# Side-chain replacements in a nanobody designed against an HPt domain-containing protein

The starting design was a 126-residue nanobody modelled against a largely helical surface of an HPt domain-containing protein from Pezizomycotina.

Target sequence: MDDDEEEREFSKSIVFGFFEQAEQTFEEMKEALDKSDLAALASLGHFLKGSSATLGLTKVKDSCERIQHFGQKKDESGTVDEPDAAVCLKRIRETLKEVKEQYQEVEGVLRKFYA

Starting nanobody: QVQLVESGGGLVQAGGSLRLSCAASGNIGSISKTGWYRQTPGSQRELVATIIRIPGIPAGNTNYVDSVKGRFTISGDNAKNTVYLQMSSLKPEDTAVYYCNLIRLDLDLLKEYDYWGQGTQVTVSS

The two are predicted to dock like this:
């Protein structure tokens, strides 16, 4: 049964699997923001950064790295401390909006490419 | 800049086999879709098979037109920047000029870049 379902569509399953992972990760980031959970946000940013890098989604990867840094209580570059958690959370909210927009553009192009 | 060179066409008897190659020069560097198309005089080009490849991932996403399923196999070799069409159980109706098409997707610019080869003749005699 499962072997008959598009076993020749491996690259499509990687890309569409990424879409599922990304959307779930954005929802988990929204939940972590509601709980002010910077450590969870850093982990989620790191995870989606890796997935995005695999597919060459440079803008999404860079935005996820910024979320990771802010979740670690760092500035955008990751090299200077930002001890104010409220500032970190505010920057993550702004960056999450940006990365969702970047993601949606790339998702549209990729879905058309695989149609 | 990408250039495509097809090879492997020729004359073969019905029931025979041929392997077409499409070698890409230049840096693809991104997700790409390579397709084989065929054309007979007086007709539009017809899609035969496609493969979508992601750099660094050896397996590709393949699709075939119904008339070639089970007889043709498309595959890629990332190290050689080459896509193959293995054609088996050839029929006279497979006679056509076969063209390689490559579409490279630039995810930073959100643009597709389209390239075509020169075509290679396949003739299947009864």
């Amino acid at each position: 049964m499962d072997d008959d379902e598009e076993e020749r569509e491996f690259s499509k399953s990687i890309v569409f699997g990424f879409f599922e992972q990304a959307e779930q990760t954005f929802e988990e980031m929204k939940e972590a923001l509601d709980k002010s959970d910077l450590a969870a946000l850093a982990s989620l940013g790191h995870f989606l950064k890796g997935s995005s890098a695999t597919l060459g989604l440079t803008k999404v990867k860079d935005s996820c790295e910024r979320i990771q840094h802010f979740g670690q209580k760092k500035d955008e570059s990751g090299t200077v401390d930002e001890p104010d958690a409220a500032v970190c959370l505010k920057r993550i909210r702004e960056t999450l909006k940006e990365v969702k927009e970047q993601y949606q553009e790339v998702e549209g192009v990729l879905r058309k490419f695989y149609a | 800049q990408v250039q495509l060179v097809e090879s492997g066409g020729g004359l073969v008897q019905a029931g025979g086999s041929l392997r077409l190659s499409c070698a890409a020069s230049g840096n693809i560097g991104s997700i790409s879709k390579t397709g084989w198309y065929r054309q007979t005089p007086g007709s539009q080009r017809e899609l035969v098979a496609t493969i979508i490849r992601i750099p660094g991932i050896p397996a590709g996403n393949t699709n075939y037109v119904d008339s070639v399923k089970g007889r043709f196999t498309i595959s890629g070799d990332n190290a050689k920047n080459t896509v193959y069409l293995q054609m088996s159980s050839l029929k006279p109706e497979d006679t056509a000029v076969y063209y390689c098409n490559l579409i490279r997707l630039d995810l930073d610019l959100l643009k597709e870049y389209d390239y075509w080869g020169q075509g290679t003749q396949v003739t299947v005699s009864s």

Residues are numbered sequentially along each chain, without an antibody scheme. All structures and binding outcomes were computed, and none came from experiment.

Target Phe113 lay at the centre of the interface, surrounded by binder Ile31 and Lys33 of CDR1, Ile52 of CDR2, and Ile103, Leu105 and Glu112 of CDR3. CDR2 and framework Asn61 also met the target helix bearing Phe10, Ser11, Lys12 and Ile14. Binder Leu107 and Leu110 covered a mostly hydrophobic patch including target Leu57, Val106 and Val109. This design was the first baseline, the best design so far against which a candidate was judged.

## 1. Asp108→Glu

Asp108 in CDR3 only grazed target Thr58 and Lys59. Built from the baseline, the Glu candidate was predicted to be a far weaker binder. It could not be placed reliably on the target. Since the charge was unchanged, the added length may have been responsible.

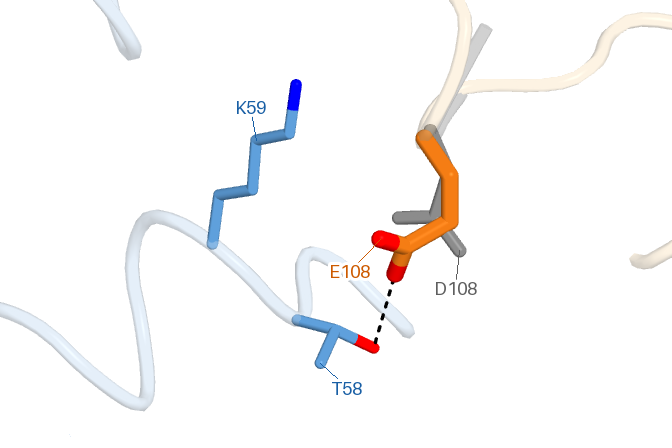
Asp108→Glu, with the old side chain in gray, the new one in orange, and target Thr58 and Lys59 in blue. Dashes in these pictures mark polar contacts in a single prediction; the text follows the consensus of the predictions, so the two can differ.

## 2. Ile57→Leu

Ile57 in CDR2 rested against target Phe10 and Ile14. Predicted binding by the Leu candidate trailed that of the baseline. No dependable bound arrangement emerged, suggesting that shape mattered here as well as hydrophobicity.

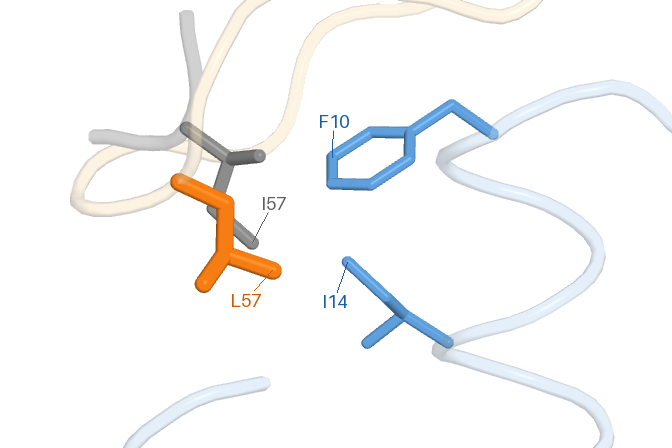
Ile57→Leu beside target Phe10 and Ile14.

## 3. Lys111→Ile

Lys111 in CDR3 had no persistent contact with the target. With Ile in place, the binder was predicted to match the baseline. Isoleucine likewise found no partner, which probably explained the indifference, and it was not retained.

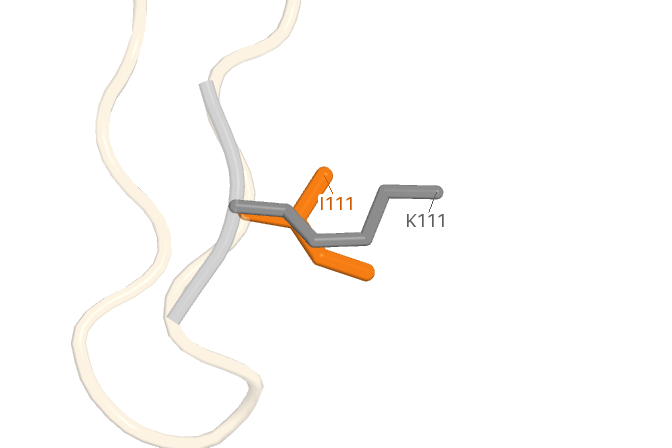
Lys111→Ile, with no target residue near enough to show.

## 4. Lys33→Pro

Binder Lys33 lay against target Phe113 and hydrogen-bonded to its backbone. Proline, placed in the baseline, shifted predicted binding unfavorably. The complex was too uncertain to interpret, but proline lacks lysine's reach and may also have strained CDR1.

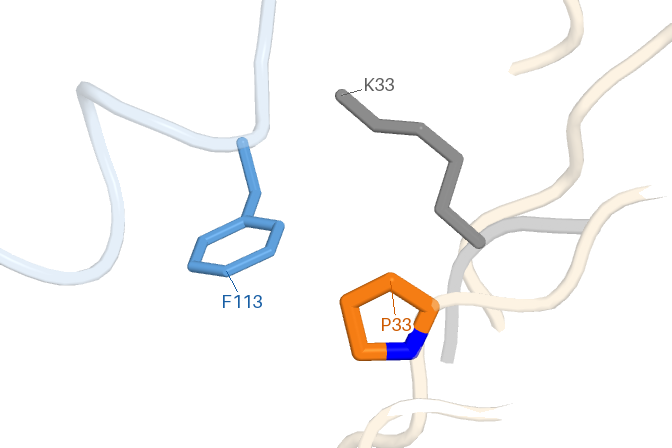
Lys33→Pro beside target Phe113.

## 5. Ile52→Val

Binder Ile52 touched target Phe113 and Tyr114, and its backbone hydrogen-bonded to Ser11. In the prediction, valine seemed to hurt binding. No binding mode was well defined, and the smaller side chain may have underfilled the space beside the two rings.

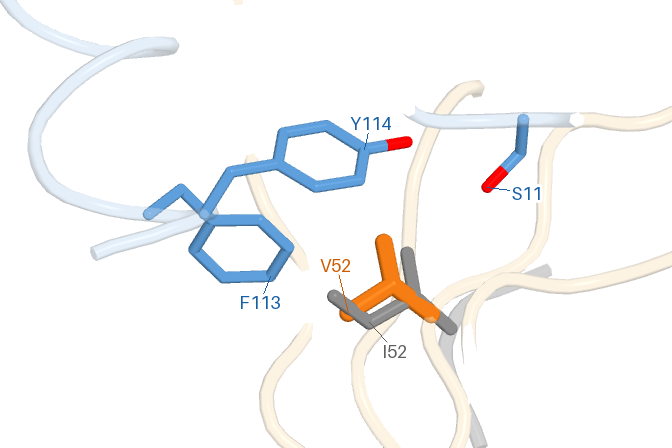
Ile52→Val with target Ser11, Phe113 and Tyr114.

## 6. Lys33→Asp

This replacement reversed the charge of the binder lysine that contacted target Phe113 and its backbone. Against the baseline, the candidate ranked lower for predicted binding. Asp33 still touched Phe113 but lacked the hydrogen bond. Binder Asn61 and Ile103 lost contacts, although Leu107 gained target Val106. Together with the proline result, this suggested a need for length or positive charge.

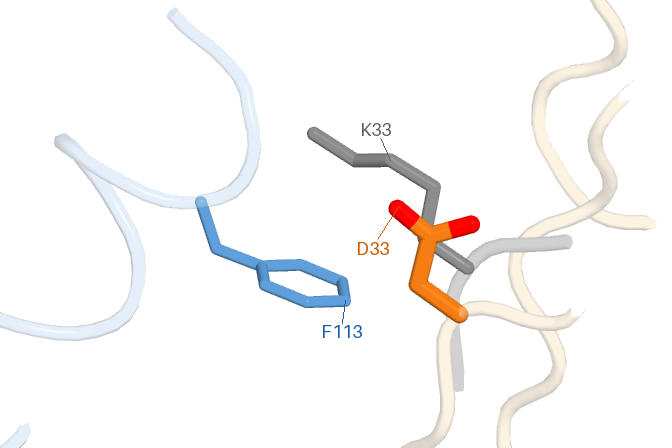
Lys33→Asp beside target Phe113.

## 7. Glu112→Met

Binder Glu112 flanked target Phe113. The Met candidate, derived from the baseline, was the weaker binder in the model. Methionine kept that contact, while binder Asn61 exchanged its contact with target Lys12 for a hydrogen bond to the Arg8 backbone, and binder Ile54 left target Ser11. A polar side chain may have suited this position better.

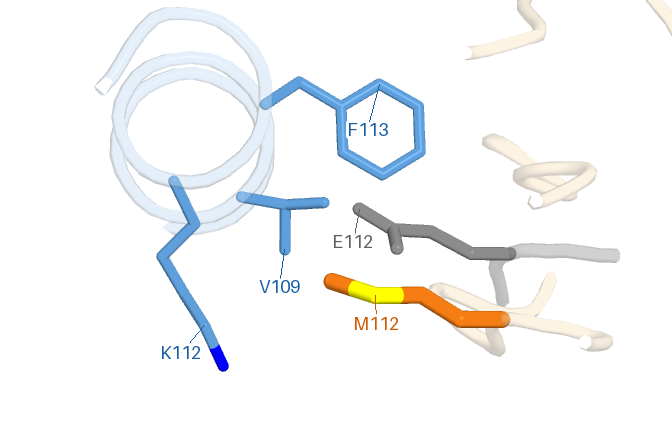
Glu112→Met with target Val109, Lys112 and Phe113.

## 8. Ile103→Val

Ile103 in CDR3 pressed against target Phe113. Computed binding with valine fell behind that of the baseline. The candidate had no trustworthy placement, perhaps because losing one carbon loosened the enclosure of the ring.

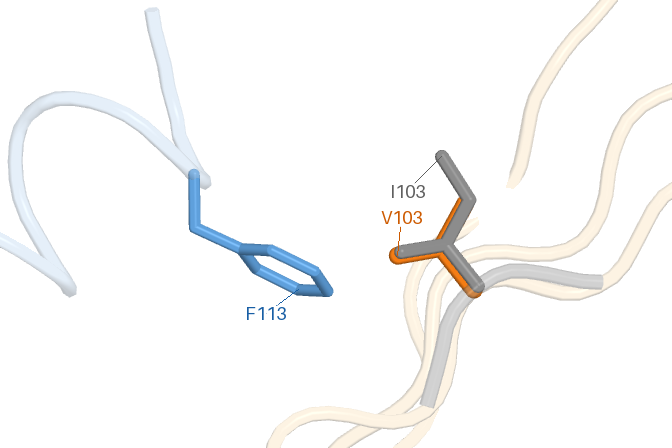
Ile103→Val beside target Phe113.

## 9. Ile54→Thr

Ile54 in CDR2 contacted target Ser11 and Leu55. With threonine in place, modelled binding appeared to match the baseline. Thr54 instead hydrogen-bonded to target Tyr114, and among other shifts binder Asp108 engaged target Thr58. Polar gains may have offset lost packing. The replacement was not kept.

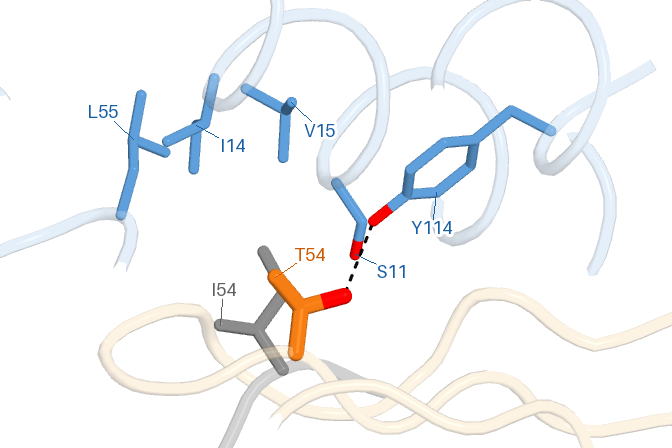
Ile54→Thr among target Ser11, Ile14, Val15, Leu55 and Tyr114.

## 10. Pro55→Lys

Pro55 in CDR2 made no lasting target contact. Introducing lysine shifted predicted binding favorably, and this candidate became the baseline. Lys55 had no steady partner either, but binder Ile54 gained target Ile14, binder Leu107 gained target Val106, and binder Asn61 formed a backbone-to-backbone hydrogen bond with target Arg8. The benefit was probably indirect, with removal of proline's constraint letting the loop settle differently.

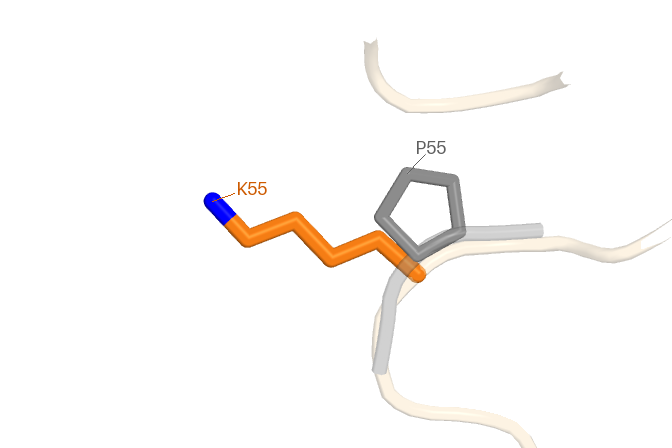
Pro55→Lys, with no target residue within drawing range.

## 11. Glu112→Ile

Isoleucine replaced the binder glutamate bordering target Phe113. The change seemed to hurt predicted binding severely. No reliable complex was obtained. As with methionine, losing the carboxylate may have been costly, and branching near the backbone could have added to the penalty.

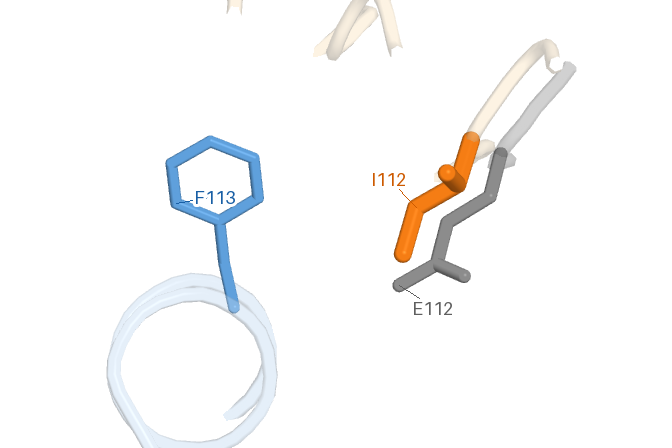
Glu112→Ile beside target Phe113.

## 12. Ile54→Leu

Binder Ile54 now touched target Ser11, Ile14 and Leu55. The Leu candidate ranked about equally with the baseline for predicted binding and was not adopted. Leu54 contacted target Ile14 and Val15, while binder Thr62 lost a backbone hydrogen bond with target Arg8. The site apparently accommodated several arrangements.

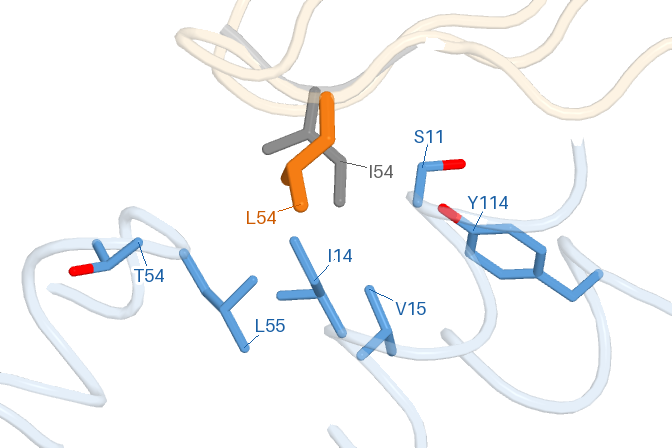
Ile54→Leu among target Ser11, Ile14, Val15, Thr54, Leu55 and Tyr114.

## 13. Leu107→Phe

Leu107 in CDR3 sat against target Leu57, Val106 and Leu110. The Phe candidate was predicted to bind neither more strongly nor more weakly than the baseline, which stayed unchanged. The ring additionally reached target Val109, and binder Ser30 bonded to the backbone of target Leu55. Binder Lys33 and Asp108 lost hydrogen bonds, however, so gains and losses may have cancelled.

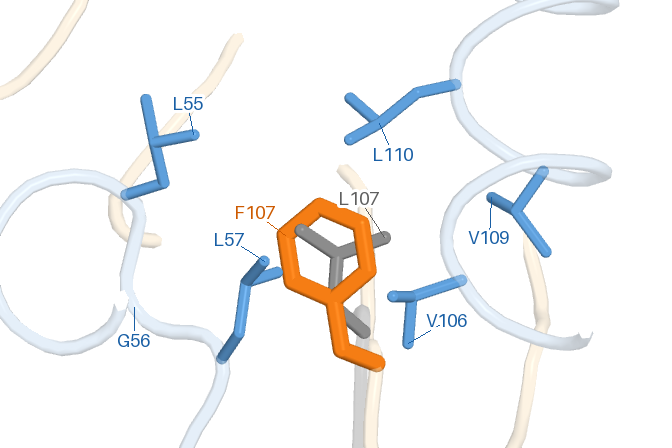
Leu107→Phe with nearby target residues including Leu57, Val106, Val109 and Leu110.

## 14. Leu105→Thr

Leu105 in CDR3 spanned target Val109 and Phe113. Predicted binding by the Thr candidate trailed the baseline's. Threonine scarcely reached either residue, binder Glu112 lost target Phe113, and contacts with target Arg8 were lost. A short, polar side chain was probably poor cover for this hydrophobic surface.

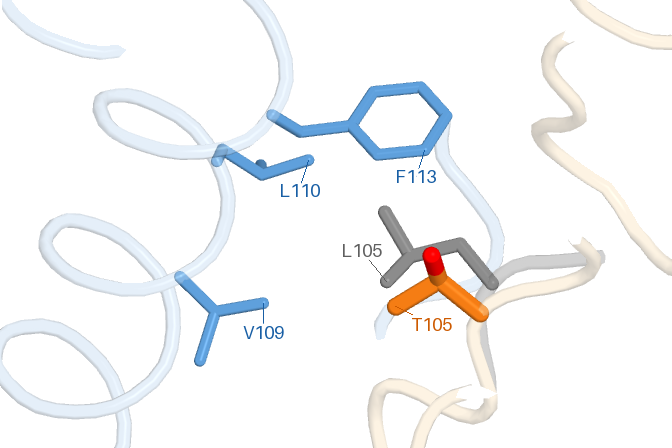
Leu105→Thr with target Val109, Leu110 and Phe113.

## 15. Asp108→Gly

In this baseline, binder Asp108 lay against target Thr58 and hydrogen-bonded to its side chain and backbone, while its own backbone bonded to target Lys59. With glycine in place, the binder was predicted to underperform the baseline by a wide margin. Its position on the target was unresolved. Given the glutamate result, aspartate's particular geometry may have helped to organize the loop.

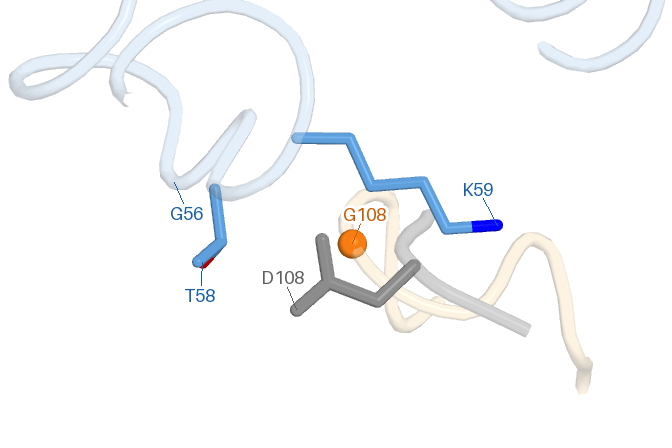
Asp108→Gly with target Gly56, Thr58 and Lys59.

## 16. Ile57→Phe

Binder Ile57 still contacted target Phe10 and Ile14. Phenylalanine moved computed binding unfavorably from the baseline. It kept both contacts and added target Thr54, but binder Pro58 replaced Ala59 against target Phe10, and binder Ile52 lost its bond to target Ser11. As with leucine, the altered shape may have unsettled CDR2.

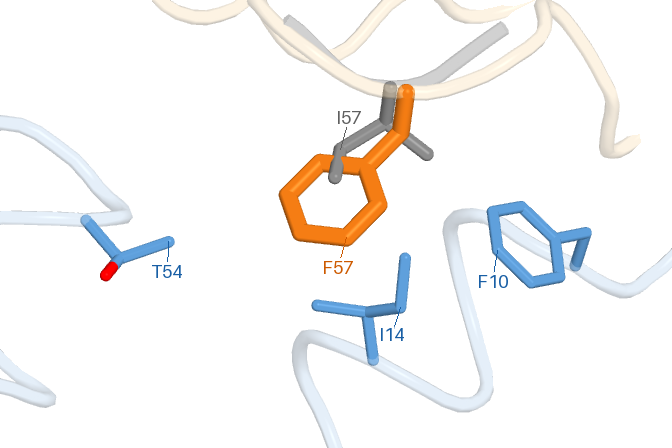
Ile57→Phe with target Phe10, Ile14 and Thr54.

## 17. Ile52→Tyr

Binder Ile52 adjoined target Phe113 and Tyr114, with a backbone hydrogen bond to Ser11. Tyrosine seemed to help predicted binding and was carried forward. Tyr52 touched both aromatic residues and hydrogen-bonded to the Phe113 backbone, a role that binder Lys33 gave up. Binder Ile31 gained target Tyr114, and binder Asn61 bonded to the backbones of target Ser11 and Lys12 instead of Arg8, while binder Ala59 left target Phe10. A larger side chain with a hydroxyl plausibly filled this site better, consistent with the valine result.

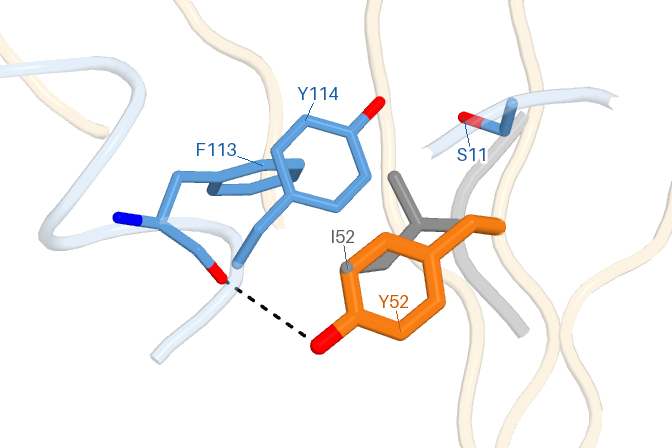
Ile52→Tyr with target Ser11, Phe113 and Tyr114.

## The final design and the target's preferences

The best design carried Ile52→Tyr/Pro55→Lys. It ranked far above the start for predicted binding, with a moderately confident modelled interface.

Final sequence: QVQLVESGGGLVQAGGSLRLSCAASGNIGSISKTGWYRQTPGSQRELVATIYRIKGIPAGNTNYVDSVKGRFTISGDNAKNTVYLQMSSLKPEDTAVYYCNLIRLDLDLLKEYDYWGQGTQVTVSS

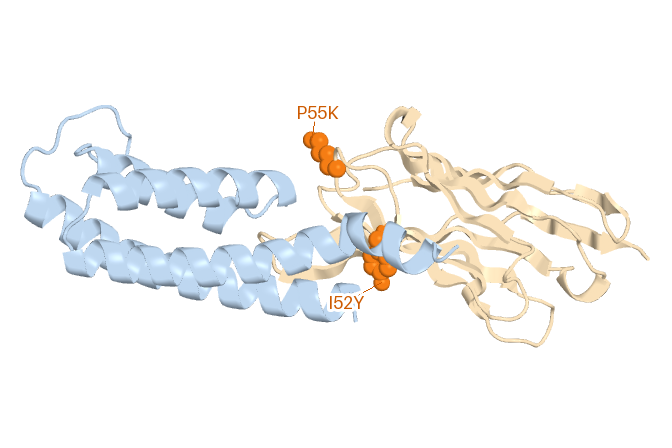
The final complex, with the target in pale blue, the binder in pale orange, and the replaced side chains as orange spheres.

The predictions favored enclosing target Phe113 with binder Ile31, Ile103, Leu105 and the long Lys33, together with Tyr52, an aromatic residue able to bond to the target backbone. On either side, they favored isoleucine at binder position 57 against target Ile14, and a large hydrophobic residue, Leu or Phe, at 107 against the patch around target Leu57 and Val106. Elsewhere in the binder, lysine was preferred to proline at 55, while 54 and 111 tolerated the replacements tried.

The predictions disfavored shortening binder residues 33, 52, 103 or 105, reshaping Ile57, or making Glu112 hydrophobic. The heaviest penalties came from isoleucine at 112 and from lengthening or removing the Asp108 side chain.